# Antibody Fv designs against a *Streptococcus constellatus* cyclophilin-like domain-containing protein

Target sequence (possibly a single domain of the protein): MQLTINGQIITVDWADNPTVTALYNQVKNQPIEIKVRDYASMEKVGKLPETLPSSNEQISTDAGDITLYNGRDLAFYYNPNNYSLTPIGKIQGMSKDEIRRLLTSQKEMTVRFSSTD

Starting Fv, numbered sequentially along each chain: VH: DVQLQESGPSLVKPSQTLSLTCSVTGDSVSSDYWSWIRKFPGNRLEYMGYVNYGGGTYYNPSLKSRISITRDTSKNQYYLDLNSVTTEDTATYYCANMYNFYWGQGTLVTVSA VL: DIVLTQSPATLSVTPGNSVSLSCRASQSIQYLLHWYQQKSHESPRLLIKYADELESGIPSRFRGRGRGTRFRLSINSVETEDFGMYFCQQGYGGPLTFGGGTKLEIK

The two are predicted to dock like this:
Amino acid sequence: MQLTINGQIITVDWADNPTVTALYNQVKNQPIEIKVRDYASMEKVGKLPETLPSSNEQISTDAGDITLYNGRDLAFYYNPNNYSLTPIGKIQGMSKDEIRRLLTSQKEMTVRFSSTD
Amino acid sequence: DVQLQESGPSLVKPSQTLSLTCSVTGDSVSSDYWSWIRKFPGNRLEYMGYVNYGGGTYYNPSLKSRISITRDTSKNQYYLDLNSVTTEDTATYYCANMYNFYWGQGTLVTVSA
Amino acid sequence: DIVLTQSPATLSVTPGNSVSLSCRASQSIQYLLHWYQQKSHESPRLLIKYADELESGIPSRFRGRGRGTRFRLSINSVETEDFGMYFCQQGYGGPLTFGGGTKLEIK
């Protein structure tokens, strides 16, 4: 499964849970593209087109964490937080400062999940 | 409509703990971010910290050894405790939701012998 | 901490004239800057979020602009209800911080 943010390919360490499996199965059928905007100066947030099953954990998020809230609110973190959330993945190959600069580069950003196959 | 209301003592003696309550109506303290902010004489504003919907907290490093923010979801309230106060802690204290930009009316707390 | 420096500290204006208030950040904060108005004995009121987004219910005579380290709040044709304190606030990093304020007063 591939993630792009404003067309930039982002390397992700995907979480191992039923939620990510459900996301992958949807993306296998059709790519998911959503708009994301700032929330609480902590994260970029957008809604998935369909609700996924929740696999909530008590987690401390930081820049690079990707999470799901209430099965539908997808979040890309650029500042630290501490939540009961479903982990989706963690951005790899970028520093926390690079992630913050990326995720605050525009007010509205387009994220796209697609099949690698 | 979301409403926030501060309550607590208006006068606290030096070295004591300043304790305030924010009562929230129209939303749940078990959701979102719930903050404390203070305004000093001379109009300087300072962000103190928050408690979030998971019970996690963030504290301004300038206060981290003295501050505690807690909540009671059954009463729909959240609290500020500031330990070991001095006259420099005299300020108007606001509870706030910085995410939706709601503010309480503010309560003046004077620290004086 | 990210320091926000507001200028001028006081701005005297005759109603009907236009003004511009400045906020400068000690480092780049992208667009993550918000503007508040606070009148005497009232709570702060959000005017502009994310540098240039007018908050619902705020008159269109208020306008925000800027990015990086330099931001401005403009008020076209100041009205008598506009006098009071104006604060900028950054949400980019570290503890949230506020500017020292600009007092807008009648000339």

All structures and effects described here are computed predictions, and none has been confirmed by experiment.

## Light L32Q

With light L32Q, the Fv is predicted to bind more weakly. Light Leu32, in CDR-L1, rests against target Ser41, Tyr78 and Thr104, whereas the glutamine design cannot be placed with confidence. A polar amide probably suits this partly nonpolar patch less well than leucine does, and the starting Fv remains the working design.

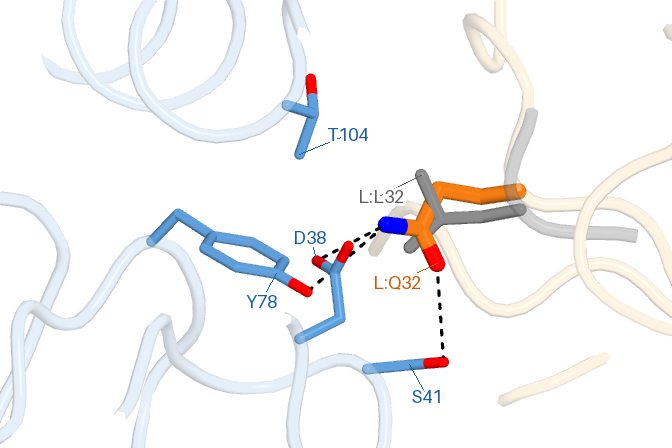
Light L32Q near target Asp38, Ser41, Tyr78 and Thr104, with the old side chain in gray, the new one in orange and target residues in blue. Here and below, any dashes link polar atoms that lie close in one sampled model; the discussion ignores those that don't recur across predictions.

## Light Y50D

Light Y50D leaves predicted binding about the same and is not kept. In CDR-L2, light Tyr50 lies against target Asp38 and makes a backbone hydrogen bond to target Lys107. Aspartate preserves that bond and trades the Asp38 contact for one with Lys107. Elsewhere, heavy Asp32 and Tyr33 gain contacts with target Tyr39, so these changes may offset the loss of the ring.

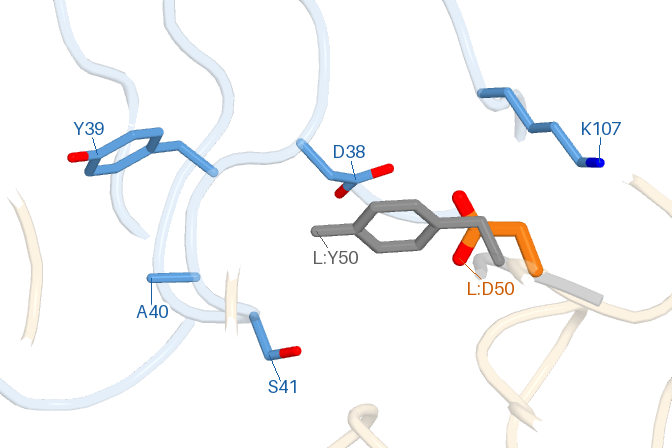
Light Y50D with target Asp38, Tyr39, Ala40, Ser41 and Lys107.

## Light Y31W

Light Y31W is expected to hurt binding. Light Tyr31, in CDR-L1, hydrogen-bonds to target Asp38, Lys44 and the Gln106 backbone while nestling among Asp38, Thr104, Gln106 and Lys107. The tryptophan design yields no reliable binding geometry, plausibly because the larger ring lacks the hydroxyl that serves this polar site. Tyrosine stays.

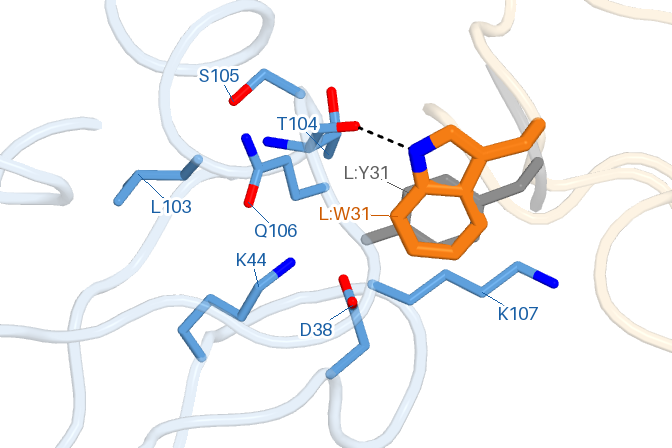
Light Y31W beside target Asp38, Lys44 and the Leu103 to Lys107 segment.

## Light Y31D

Weaker binding is predicted for light Y31D, which is set aside. The tyrosine's hydrogen bonds and close fit give way to an uncertain arrangement. Although target Lys44 and Lys107 might seem to invite an acid, aspartate is much shorter than tyrosine and could be repelled by target Asp38.

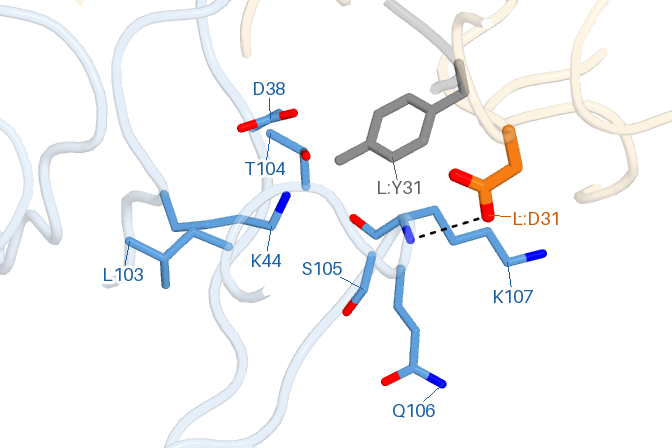
Light Y31D with target Asp38, Lys44, Thr104, Gln106 and Lys107.

## Light G94W

The light G94W design is predicted to bind more tightly and becomes the working design. Light Gly94, in CDR-L3, has no consistent contact with the target, whereas tryptophan reaches target Met42. Covering this hydrophobic side chain with an indole ring is a likely source of the gain. The heavy chain also adjusts: its Asp32 and Tyr33 engage target Tyr39, its Tyr58 meets target Pro80, and its Tyr99 loses contact with target Ala40.

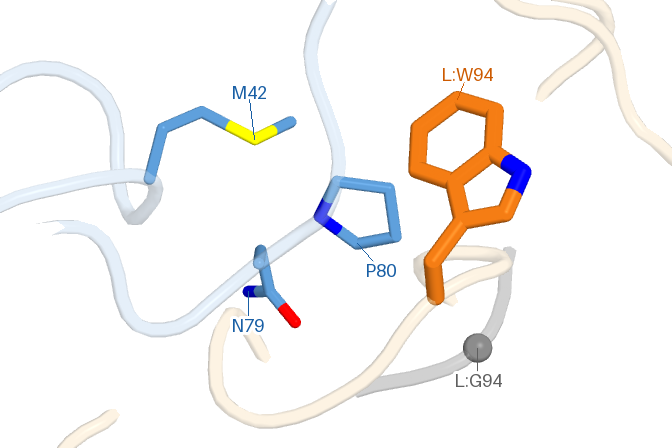
Light G94W near target Met42, Asn79 and Pro80.

## Heavy Y53I

Heavy Y53I makes little difference to predicted affinity and is not adopted. Heavy Tyr53, in CDR-H2, sits against target Tyr69 and Tyr83, both in strands. Isoleucine keeps only the Tyr69 contact, which suggests that a branched hydrophobic side chain is adequate here.

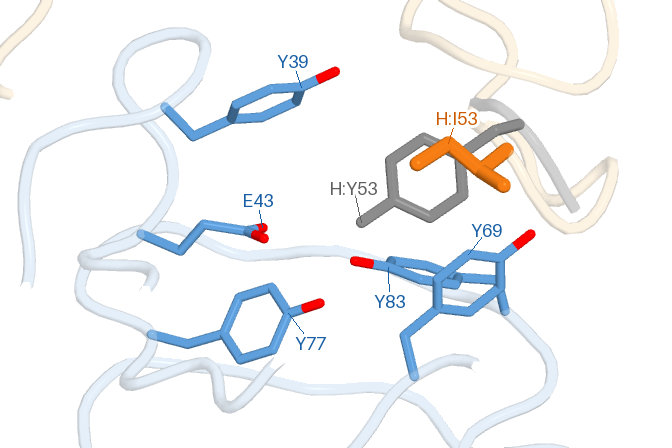
Heavy Y53I among target Tyr39, Glu43, Tyr69, Tyr77 and Tyr83.

## Heavy T57Q

Predicted binding is essentially unchanged by heavy T57Q. At this CDR-H2 position, threonine and the longer glutamine both only graze target Asn82. Nearby contacts shift without net benefit: heavy Ser30, Tyr50 and Tyr53 gain contacts with target Tyr69, Asn81 and Tyr39, respectively, while heavy Tyr33 no longer rests against Asn81. Threonine is retained.

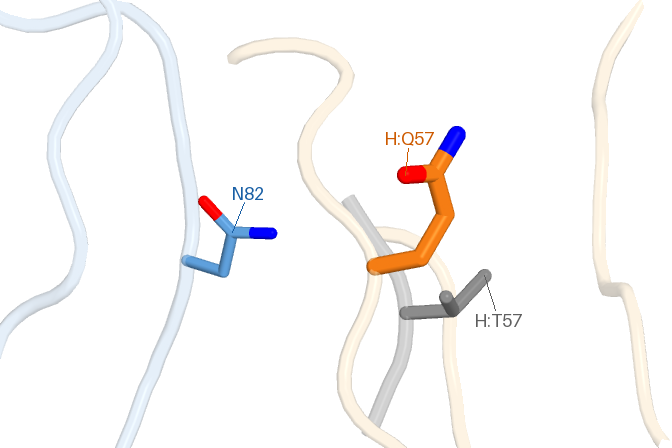
Heavy T57Q beside target Asn82.

## Light Y31L

Light Y31L is predicted to bind more weakly than the working design and is dropped. Leucine cannot supply the tyrosine's side-chain hydrogen bonds in the site lined by target Asp38, Lys44 and Gln106, and its placement is unresolved. Together with tryptophan and aspartate, it suggests that this site needs the shape of the ring and its hydroxyl in combination.

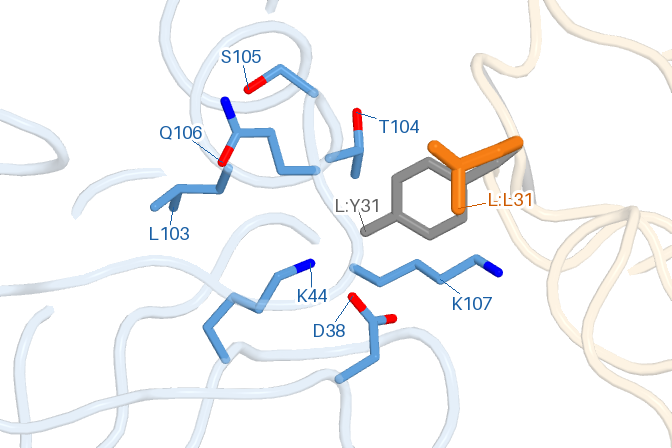
Light Y31L with target Asp38, Lys44 and residues Leu103 through Lys107.

## Heavy N52Y

Heavy N52Y is expected neither to help nor to hurt, so asparagine stays. Heavy Asn52, in CDR-H2, hydrogen-bonds to target Asn81 and the Asn82 backbone and touches target Tyr83. Tyrosine gives up those bonds but lies against Asn81 and Tyr83, apparently exchanging polar contacts for packing of similar value.

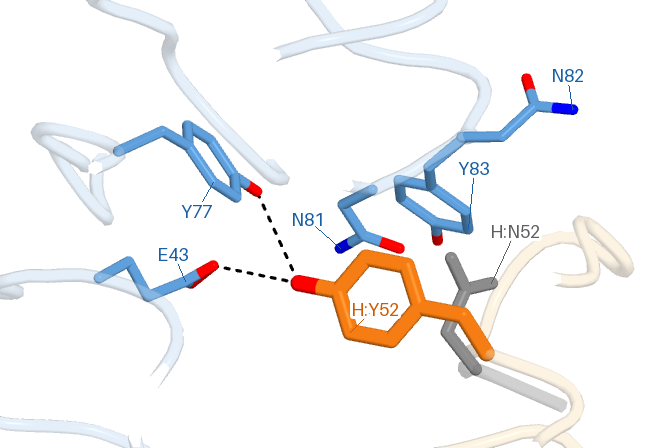
Heavy N52Y near target Glu43, Tyr77, Asn81, Asn82 and Tyr83.

## Heavy Y99F

With heavy Y99F, predicted affinity holds steady and the working design is unchanged. Either ring at this CDR-H3 position leans on target Tyr39, and in the phenylalanine design heavy Tyr53 also reaches that residue. The hydroxyl of heavy Tyr99 appears to contribute little.

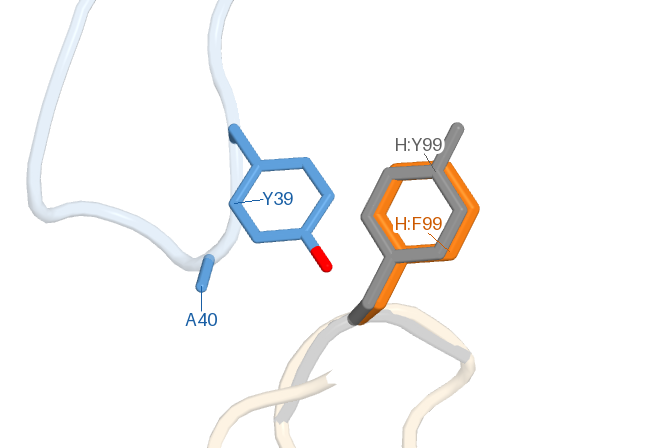
Heavy Y99F beside target Tyr39 and Ala40.

## Heavy Y53F

The heavy Y53F design is predicted to bind about as tightly as the working design and does not replace it. Phenylalanine reproduces the tyrosine's contacts with target Tyr69 and Tyr83. As with isoleucine, the result suggests that hydrophobic surface matters more here than a hydroxyl.

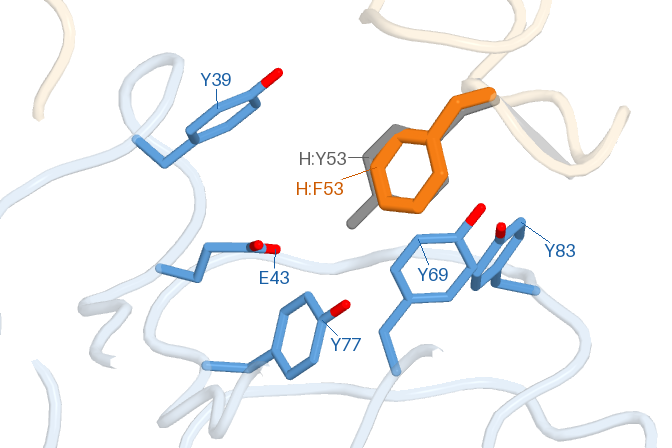
Heavy Y53F with target Tyr39, Glu43, Tyr69, Tyr77 and Tyr83.

## Heavy S31T

No appreciable change in binding is predicted for heavy S31T, which is not carried forward. Heavy Ser31, in CDR-H1, only brushes target Tyr39, and threonine makes no persistent contact. The added methyl group probably has little to act on at this edge of the interface.

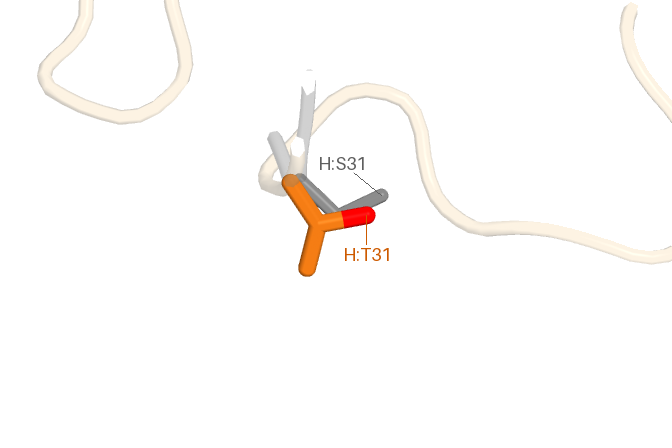
Heavy S31T, with no target residue close enough to be drawn.

## Light Y92E

Light Y92E is predicted to bind far more weakly. Light Tyr92, in CDR-L3, lies against Arg100 and Thr104 of a target helix, and its backbone hydrogen-bonds to target Asn79. The glutamate design has no dependable placement. Despite the nearby arginine, the helix seems to favor a broad ring over a negative charge, so tyrosine is kept.

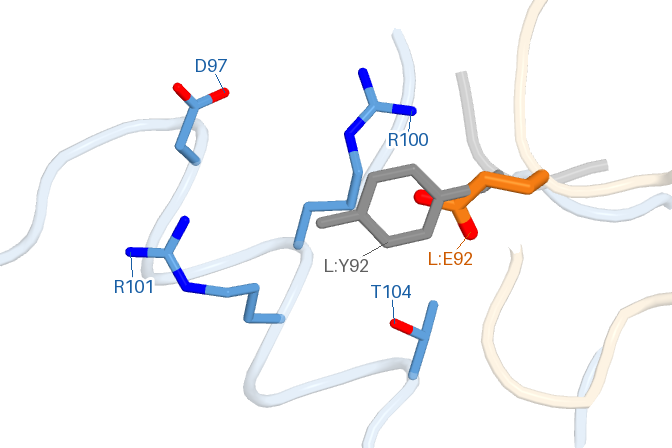
Light Y92E near target Asp97, Arg100, Arg101 and Thr104.

## Heavy D32Y

Heavy D32Y is expected to have little effect on binding and is not retained. Heavy Asp32, in CDR-H1, hydrogen-bonds to target Tyr39. Tyrosine instead bonds to it through the backbone and rests against it, as does heavy Tyr53 in this design. The two ways of engaging Tyr39 appear roughly equivalent.

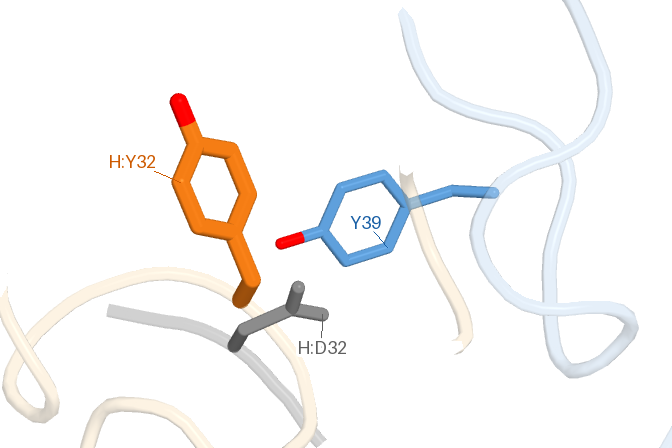
Heavy D32Y beside target Tyr39.

## Light G93V

Tighter binding is predicted for light G93V, which joins light G94W in the working design. Light Gly93 makes only glancing contact with target Asn79, whereas valine meets target Arg100, and the neighboring light Trp94 gains a backbone hydrogen bond to Asn79. Valine may both cover the nonpolar part of the arginine and restrict CDR-L3 to a favorable shape.

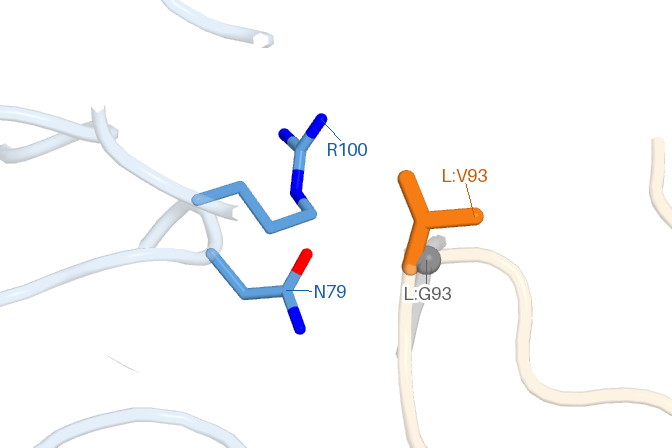
Light G93V with target Asn79 and Arg100.

## Heavy Y33L

Heavy Y33L leaves predicted affinity roughly level and is not adopted. Heavy Tyr33, in CDR-H1, touches target Tyr39, Ala40, Met42 and Asn81 and hydrogen-bonds to Glu43 and Asn81. Leucine keeps only the Met42 contact. Heavy Tyr50 and Tyr58 also lose target Met42 and Pro80, respectively, while heavy Tyr99 regains target Ala40 and light Trp94 swaps its hydrogen bond to target Asn79 for packing. The contacts do not explain why these losses cost so little.

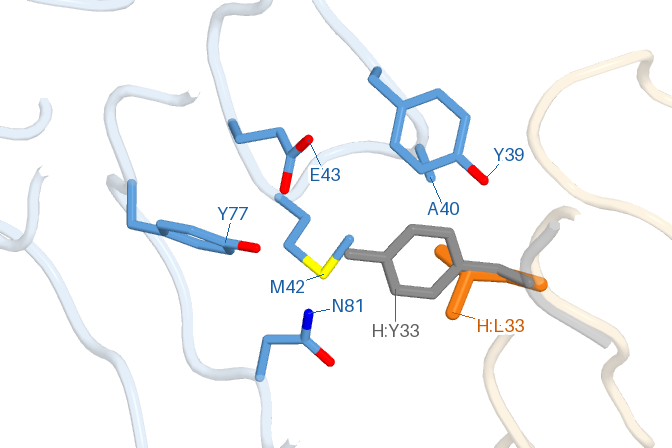
Heavy Y33L among target Tyr39, Ala40, Met42, Glu43, Tyr77 and Asn81.

## Heavy Y99N

Heavy Y99N is expected to help binding and enters the working design. Where heavy Tyr99 touches only target Tyr39, asparagine also meets target Ala40 and hydrogen-bonds to its backbone. Heavy Tyr50 gains a hydrogen bond to target Asn81, while heavy Tyr33 loses its packing there. Since phenylalanine is neutral in an earlier design, the gain plausibly comes from a short amide reaching backbone that neither ring engages.

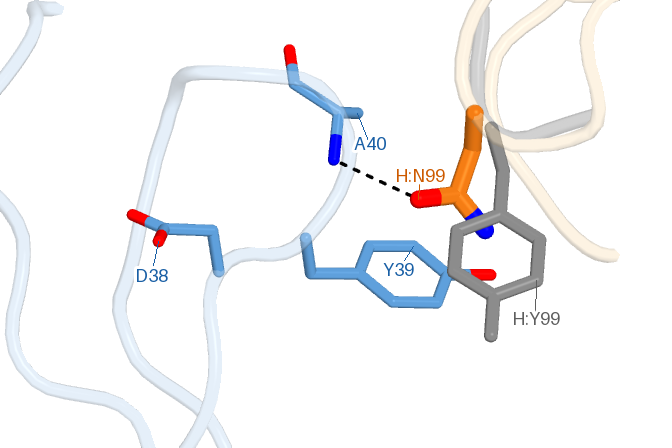
Heavy Y99N near target Asp38, Tyr39 and Ala40.

## Final design

The best design combines light G93V/G94W with heavy Y99N. It is predicted to bind far more tightly than the starting Fv, although its modelled interface is only moderately confident.

Final sequence: VH: DVQLQESGPSLVKPSQTLSLTCSVTGDSVSSDYWSWIRKFPGNRLEYMGYVNYGGGTYYNPSLKSRISITRDTSKNQYYLDLNSVTTEDTATYYCANMNNFYWGQGTLVTVSA VL: DIVLTQSPATLSVTPGNSVSLSCRASQSIQYLLHWYQQKSHESPRLLIKYADELESGIPSRFRGRGRGTRFRLSINSVETEDFGMYFCQQGYVWPLTFGGGTKLEIK

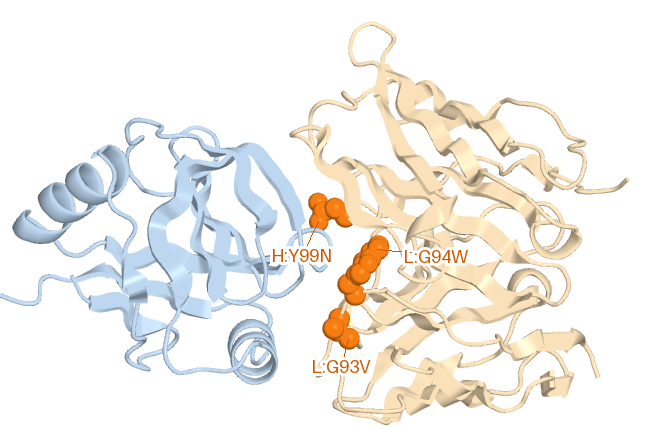
The final complex, with the target in pale blue, the Fv in pale orange and side chains that differ from the start as orange spheres.

## What the target favors

The predictions favor tyrosine at light 31, in the polar site formed by target Asp38, Lys44 and Gln106, and at light 92, against target Arg100 and Thr104. Leucine suits light 32, beside target Tyr78 and Thr104. Light Asp52 and Glu53 form salt bridges with target Lys107, but their importance is untested.

In CDR-L3, hydrophobic side chains are preferred to glycine: valine at light 93 against target Arg100, and tryptophan at light 94 against target Met42 and Pro80. At heavy 99, the predictions favor a small amide that can hydrogen-bond to the target Ala40 backbone.

Heavy 33, 50, 52 and 53 cover the target face around Met42, Asn81 and Tyr83. Of these, 33, 52 and 53 tolerate the substitutions tried, as do heavy 31, 32 and 57 and light 50, without predicted gain. The changes to avoid are tryptophan, leucine or aspartate at light 31, glutamine at light 32 and, above all, glutamate at light 92. A nearby positive charge on the target is not reason enough to replace a well-fitted tyrosine with an acid.